# Nanobody replacements against an Alistipes DUF3876 protein

A loop tryptophan was the most distinctive residue of the modeled site on the target, a DUF3876 domain-containing protein from Alistipes. All three CDRs of the starting nanobody (VHH) touched it, as did the framework. The structures here were computed, and every statement about binding was a prediction from scoring a modeled interface, with nothing measured.

Target sequence: MCRRNNEYPIPASHLYFRMSEIAGRWCSREGSPEVRIYHNEARRAGGYHVAFAYDAKTVLRRPLRQMWGLCYFDLWGRIGLSYDHERDVLTLAGYGDYYRAEE

Starting nanobody: EVQLVESGGGLVQPGGSLRLSCAASGFTFSDYSLGWFRQAPGQEREFVALIYADDGSTDYEDSAKGRFTISRDNAKNTVYLQMNSLKPEDTGVYFCAAKRKNQKPTPSNVYWGQGTQVTVSS

Numbering ran sequentially along each chain and followed no antibody scheme. Every replacement was in the nanobody.

## Valine for Lys99, isoleucine for Pro105

The first mutant put valine in place of Lys99 and isoleucine in place of Pro105, both in CDR3. Both original residues lay against target Trp76, and the proline also touched target Tyr95 and hydrogen-bonded through its backbone to target Tyr54.

Computed binding went down sharply from the start. No reliable pose emerged, so crowding by the two β-branched side chains was only a possible cause.

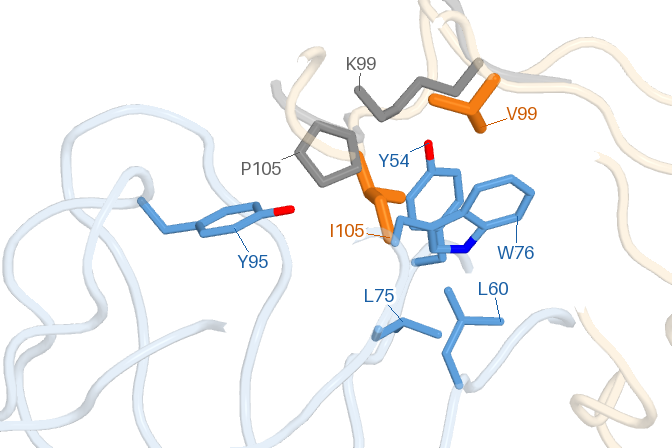
Isoleucine in place of Pro105 and valine in place of Lys99 near target Tyr54, Trp76 and Tyr95, with old side chains gray, new ones orange and target residues blue. These views use one predicted model apiece and draw its polar contacts as dashes; the text counts only contacts that most of the models share.

## Valine for Ala98, histidine for Lys104

CDR3 received valine in place of Ala98, which grazed target Trp76, and histidine in place of Lys104, which rested on target Tyr95.

The pair was predicted to be deleterious, leaving the start as the running best. The mutant's placement was too uncertain for contacts to explain why.

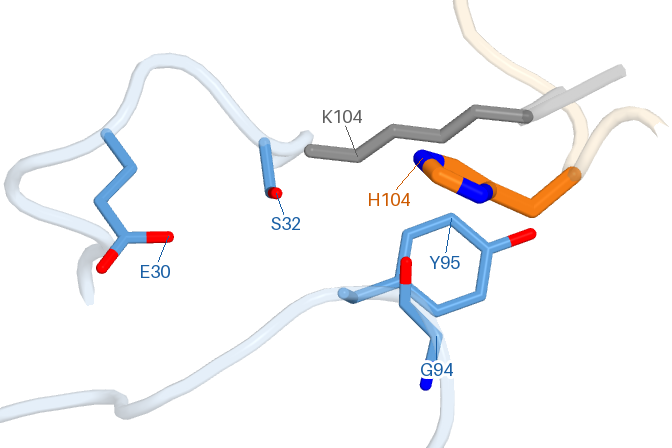
Histidine in place of Lys104, near target Gly94 and Tyr95.

## Glycine for Pro105

Glycine in place of Pro105 removed the CDR3 ring that had touched target Trp76 and Tyr95.

Computed binding went up, and this mutant became the running best. Gly105 kept the backbone hydrogen bond to target Tyr54 and added one to Tyr95. Nanobody Thr106 now met target Tyr95, and Val110 reached target Tyr54 and Trp76. Glycine's small size and flexibility probably let the loop settle closer to these aromatic rings.

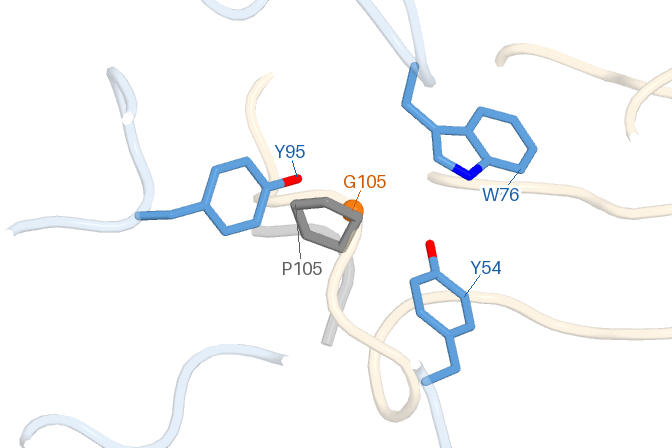
Glycine in place of Pro105, with target Tyr54, Trp76 and Tyr95.

## Asparagine for Ser33, arginine for Gly35, phenylalanine for Leu50, threonine for Tyr52

CDR1 took asparagine in place of Ser33 and arginine in place of Gly35, while CDR2 took phenylalanine in place of Leu50 and threonine in place of Tyr52. All four originals bordered target Trp76, Gly35 only marginally. Tyr52 also lay against target Gly77 and hydrogen-bonded to its backbone.

By the score, this mutant was far inferior to the running best, and it had no dependable pose. Losing the tyrosine's contacts or forcing a bulky charge beside the tryptophan could each have contributed.

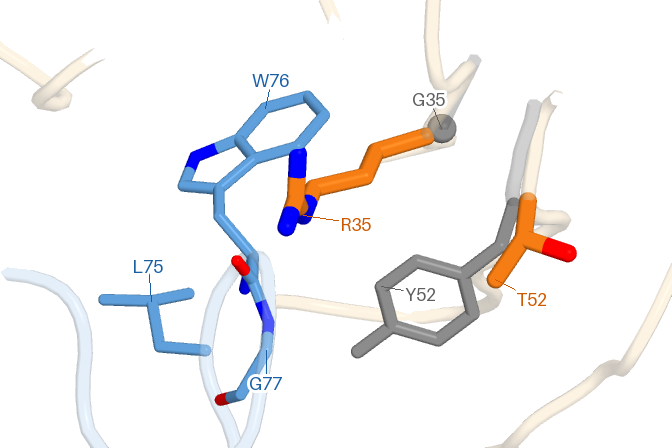
Threonine in place of Tyr52 and arginine in place of Gly35, laid onto the earlier pose beside target Leu75, Trp76 and Gly77.

## Tryptophan for Asp59 and Lys99

This mutant carried tryptophan in place of both Asp59 in CDR2 and Lys99 in CDR3. The aspartate had formed a salt bridge with target Arg62, close to the target's similarly charged Asp74, and the lysine had leaned on target Trp76.

The replacements were predicted to be strongly deleterious. No convincing complex was modeled, perhaps because a charge pair was removed and two large rings needed room.

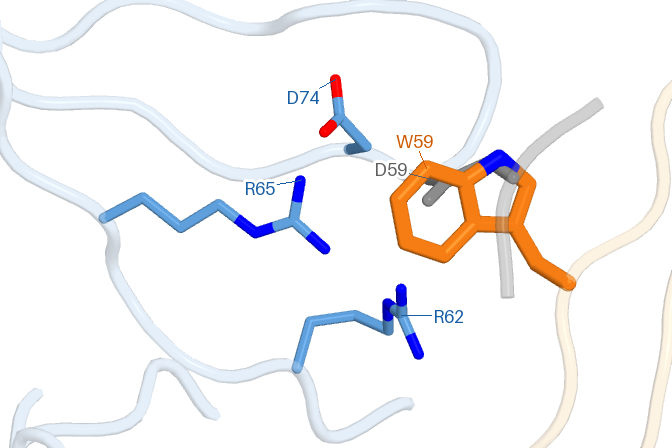
Tryptophan in place of Asp59, near target Arg62, Arg65 and Asp74.

## Asparagine for Ser33, proline for Gly105

Asparagine in place of Ser33, a neighbor of target Trp76, came with proline in place of Gly105, whose backbone bonded to target Tyr54 and Tyr95.

Computed binding went down. Asn33 still touched the tryptophan, but Pro105 lacked the hydrogen bond to target Tyr95. Nanobody Lys104, Thr106 and Val110 lost their packing against target Gly94, Tyr95 and Trp76, respectively. These CDR3 losses suggested the proline as the cause without isolating it.

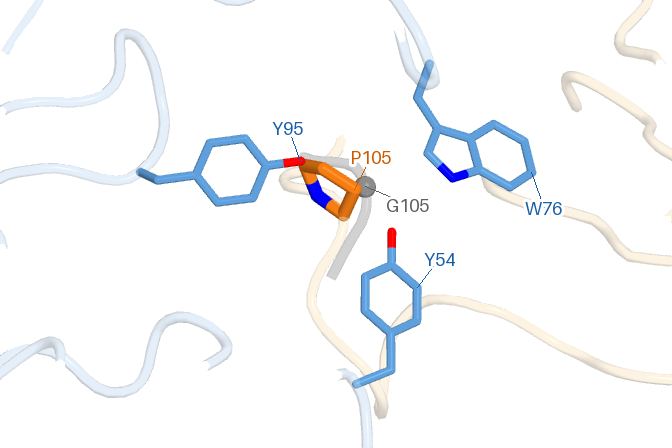
Proline in place of Gly105, beside target Tyr54, Trp76 and Tyr95.

## Tryptophan for Pro107

Tryptophan in place of Pro107 altered a CDR3 residue that sat against target Pro33 and Tyr54.

The mutant was inferior to the running best by the score. It could not be positioned reliably, which left the reason unclear.

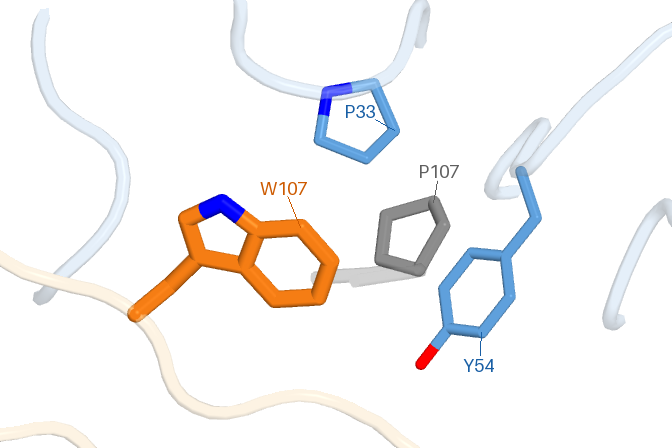
Tryptophan in place of Pro107, overlaid on the earlier pose with target Pro33 and Tyr54.

## Methionine for Leu50, leucine for Lys99

Two side chains touching target Trp76 changed together, with methionine in place of Leu50 in CDR2 and leucine in place of Lys99 in CDR3.

The pair was predicted to be beneficial and was carried forward. Both new residues stayed against the tryptophan, while nanobody Ser63 gained a hydrogen bond to target Arg44 and Trp112 met target Leu60. A flexible methionine and an uncharged leucine plausibly gave the indole a better hydrophobic enclosure, though their separate shares were unknown.

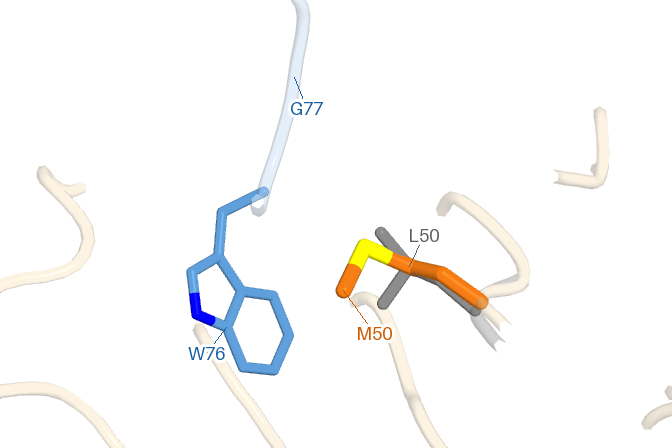
Methionine in place of Leu50, next to target Trp76 and Gly77.

## Isoleucine for Ser33, glycine for Asp54, proline for Lys104, leucine for Thr106

This mutant combined isoleucine in place of Ser33, glycine in place of Asp54, proline in place of Lys104 and leucine in place of Thr106. Ser33 had touched target Trp76, and Asp54 in CDR2 had no consistent partner. Lys104 had contacted target Gly94 and hydrogen-bonded to its backbone, while Thr106 only brushed target Tyr54 and Tyr95.

Computed binding went up, and all four entered the running best. Ile33 lay against target Trp76, Pro104 against Tyr95, and Leu106 against Ser32 and Tyr95, with Gly54 still unengaged. The added nonpolar surface apparently outweighed several polar losses, including the hydrogen bond from nanobody Gln39 to the backbone of target Lys57 and the links from nanobody Glu61 and Ser63 to target Arg44.

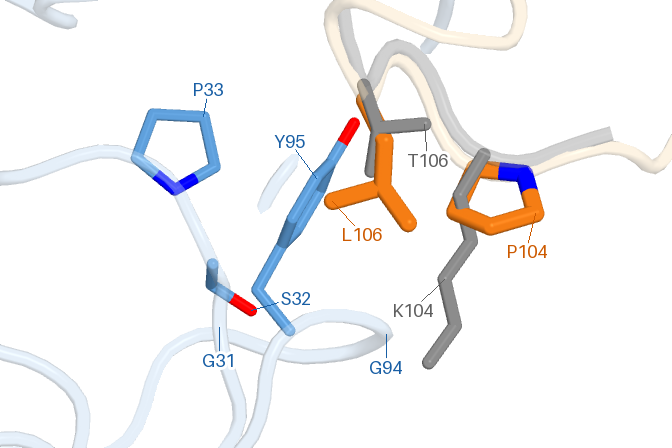
Leucine in place of Thr106 and proline in place of Lys104, near target Ser32, Gly94 and Tyr95.

## Tyrosine for Val110

Tyrosine in place of Val110 enlarged a CDR3 side chain nestled against target Tyr54 and Trp76.

Computed binding went down steeply, and no trustworthy pose was found. The space beside the two target rings was probably too small for a third.

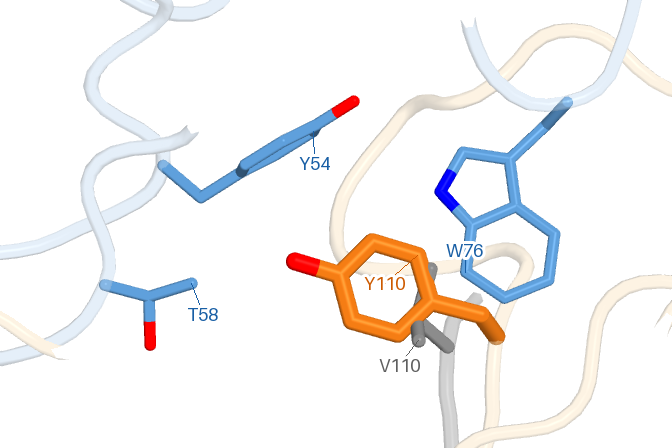
Tyrosine in place of Val110, with target Tyr54, Thr58 and Trp76.

## Alanine for Leu99, leucine for Gly105

Alanine in place of Leu99 shortened a side chain on target Trp76, and leucine in place of Gly105 added one where the backbone bonded to target Tyr54 and Tyr95.

The score placed this mutant far below the running best. Its geometry was unresolved, but it may have opened a cavity at one position while overfilling the other.

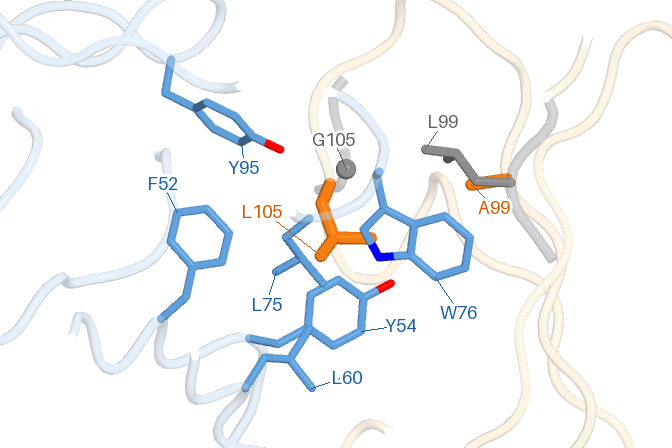
Leucine in place of Gly105 and alanine in place of Leu99, among target Tyr54, Trp76 and Tyr95.

## Tryptophan for Met50, isoleucine for Gly105

Tryptophan in place of Met50, which flanked target Trp76, was paired with isoleucine in place of Gly105, the hydrogen-bond partner of both target tyrosines.

The prediction was strongly deleterious, with no settled pose. Added bulk at either position could have held the nanobody away from the site.

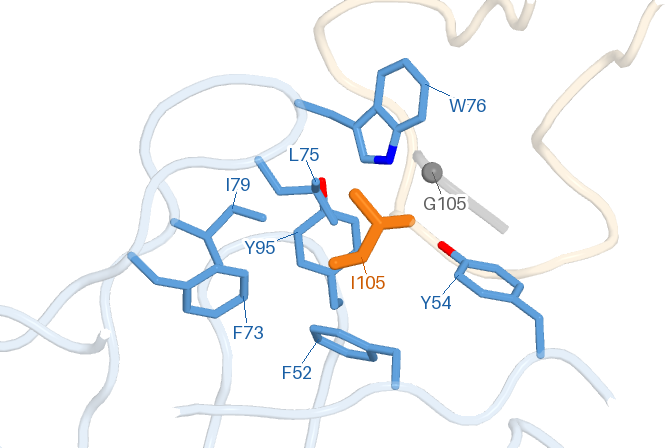
Isoleucine in place of Gly105, near target Phe52, Tyr54, Trp76 and Tyr95.

## Proline for Gly105

Proline in place of Gly105 was the only replacement here, restoring the starting residue where the backbone bonded to target Tyr54 and Tyr95.

Computed binding went down by a wide margin. Pro105 touched target Trp76 and Tyr95 and kept the bond to Tyr54, but target Tyr95 lost both its hydrogen bond and its contact with nanobody Leu106. Proline has no backbone NH and restricts loop shape, either of which could have accounted for this.

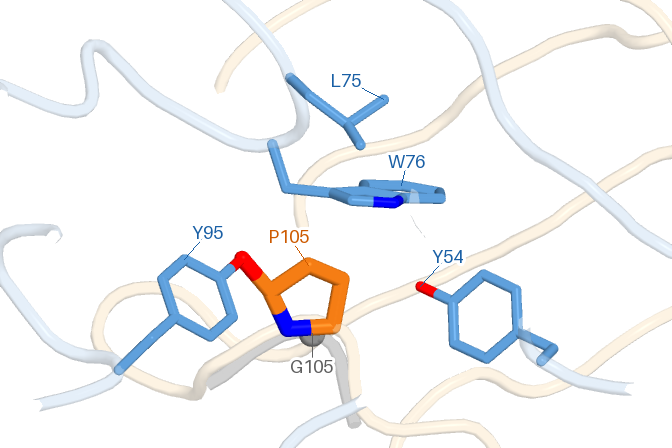
Proline in place of Gly105, with target Tyr54, Leu75, Trp76 and Tyr95.

## Phenylalanine for Leu99, arginine for Pro104

CDR3 took phenylalanine in place of Leu99 and arginine in place of Pro104, which had rested on target Trp76 and Tyr95, respectively.

This mutant was far inferior by the score and gave no clear pose. Crowding at the tryptophan and loss of proline's rigidity were both possible causes.

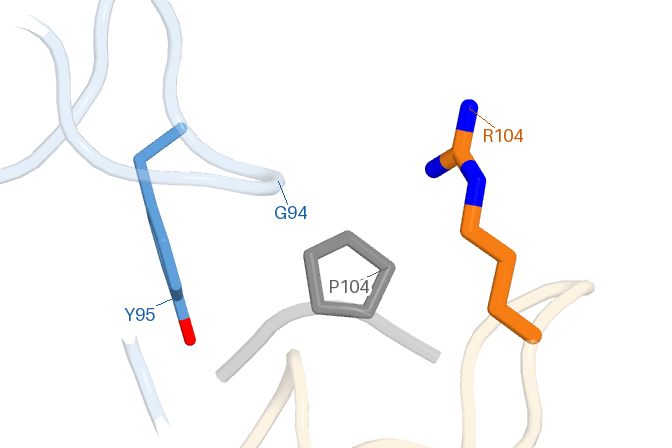
Arginine in place of Pro104, superimposed on the earlier pose by target Gly94 and Tyr95.

## Asparagine for Gly105

Asparagine in place of Gly105 added a small polar side chain at the backbone link to target Tyr54 and Tyr95.

It was predicted to be highly deleterious. Asn105 hydrogen-bonded to both tyrosines and the backbone of target Leu75, and lay against target Trp76 and Tyr95. However, nanobody Pro104, Leu106 and Val110 lost contact with target Tyr95, Ser32 and Tyr54, respectively. Extra bonds at one residue seemed to come at the expense of the whole loop's fit.

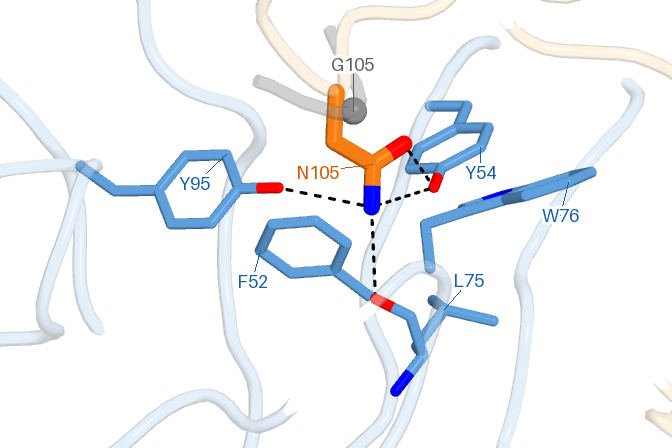
Asparagine in place of Gly105, beside target Tyr54, Leu75, Trp76 and Tyr95.

## Tryptophan for Pro107, isoleucine for Val110

Tryptophan in place of Pro107 was combined with isoleucine in place of Val110. The proline had touched target Pro33 and Tyr54, and the valine target Tyr54 and Trp76.

Superior by the score, this mutant became the running best. Trp107 lay against target Tyr54 and Thr58, Ile110 kept valine's partners, and nanobody Arg45 gained a backbone-to-backbone hydrogen bond with target Lys57. The same tryptophan had lowered computed binding on its own, so its effect probably depended on Ile110 or on the replacements adopted in between.

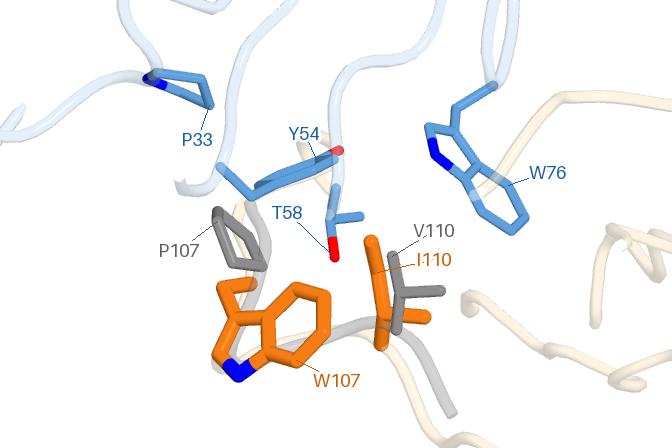
Tryptophan in place of Pro107 and isoleucine in place of Val110, with target Pro33, Tyr54, Thr58 and Trp76.

## Glutamate for Asp59, histidine for Pro104

Glutamate in place of Asp59 lengthened the salt-bridge partner of target Arg62, while histidine in place of Pro104 changed a contact with target Tyr95.

Computed binding went down greatly, and the pose was uncertain. Since glutamate preserved the charge, its longer reach or the loss of the proline may have been responsible.

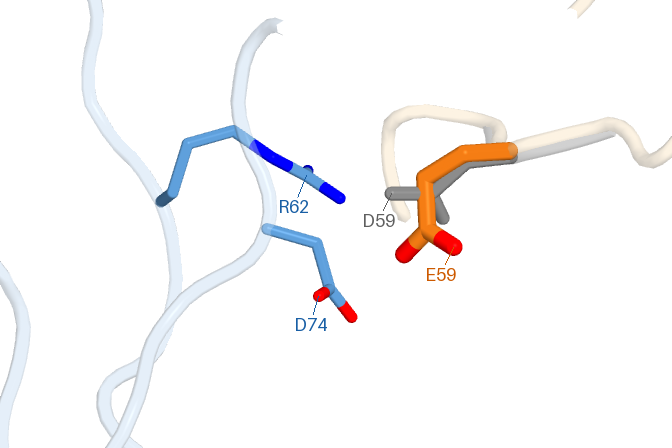
Glutamate in place of Asp59, laid onto the earlier pose near target Arg62 and Asp74.

## The replacements taken together

The best design overall carried Ile33, Met50, Gly54, Leu99, Pro104, Gly105, Leu106, Trp107 and Ile110. It was far superior to the start by the score, and its interface was predicted with confidence.

Final nanobody: EVQLVESGGGLVQPGGSLRLSCAASGFTFSDYILGWFRQAPGQEREFVAMIYAGDGSTDYEDSAKGRFTISRDNAKNTVYLQMNSLKPEDTGVYFCAALRKNQPGLWSNIYWGQGTQVTVSS

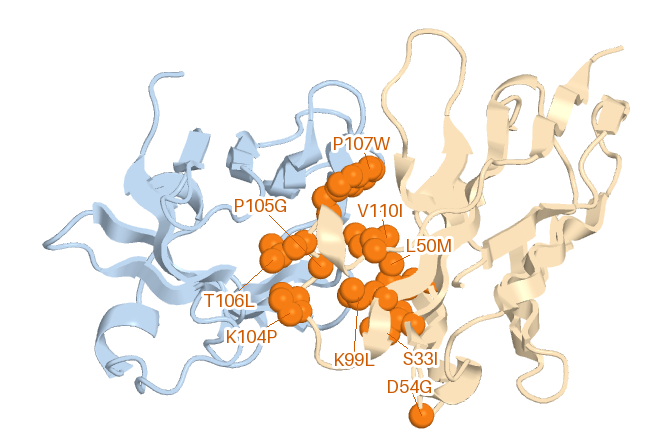
The whole final complex, with the target pale blue, the nanobody pale orange and side chains that differed from the start as orange spheres.

The predictions favored a largely nonpolar enclosure for target Trp76, built from nanobody Ile33, Phe37, Met50, Tyr52, Ala97, Leu99 and Ile110. At target Tyr54 and Tyr95, they favored backbone hydrogen bonds from glycine at nanobody position 105, supported by hydrophobic packing from Pro104, Leu106 and, in the final context, Trp107. Salt bridges from nanobody Glu44 and Asp59 to target Arg61 and Arg62 persisted, as did the bond from Tyr52 to target Gly77, though none was tested alone.

The clearest things to avoid in the nanobody were a side chain at position 105 and tyrosine at 110. Aromatic residues at 50 or 99, histidine or arginine at 104, and replacements of Asp59 appeared only in mutants with lower computed binding, but always alongside other changes, so the evidence against them was weaker.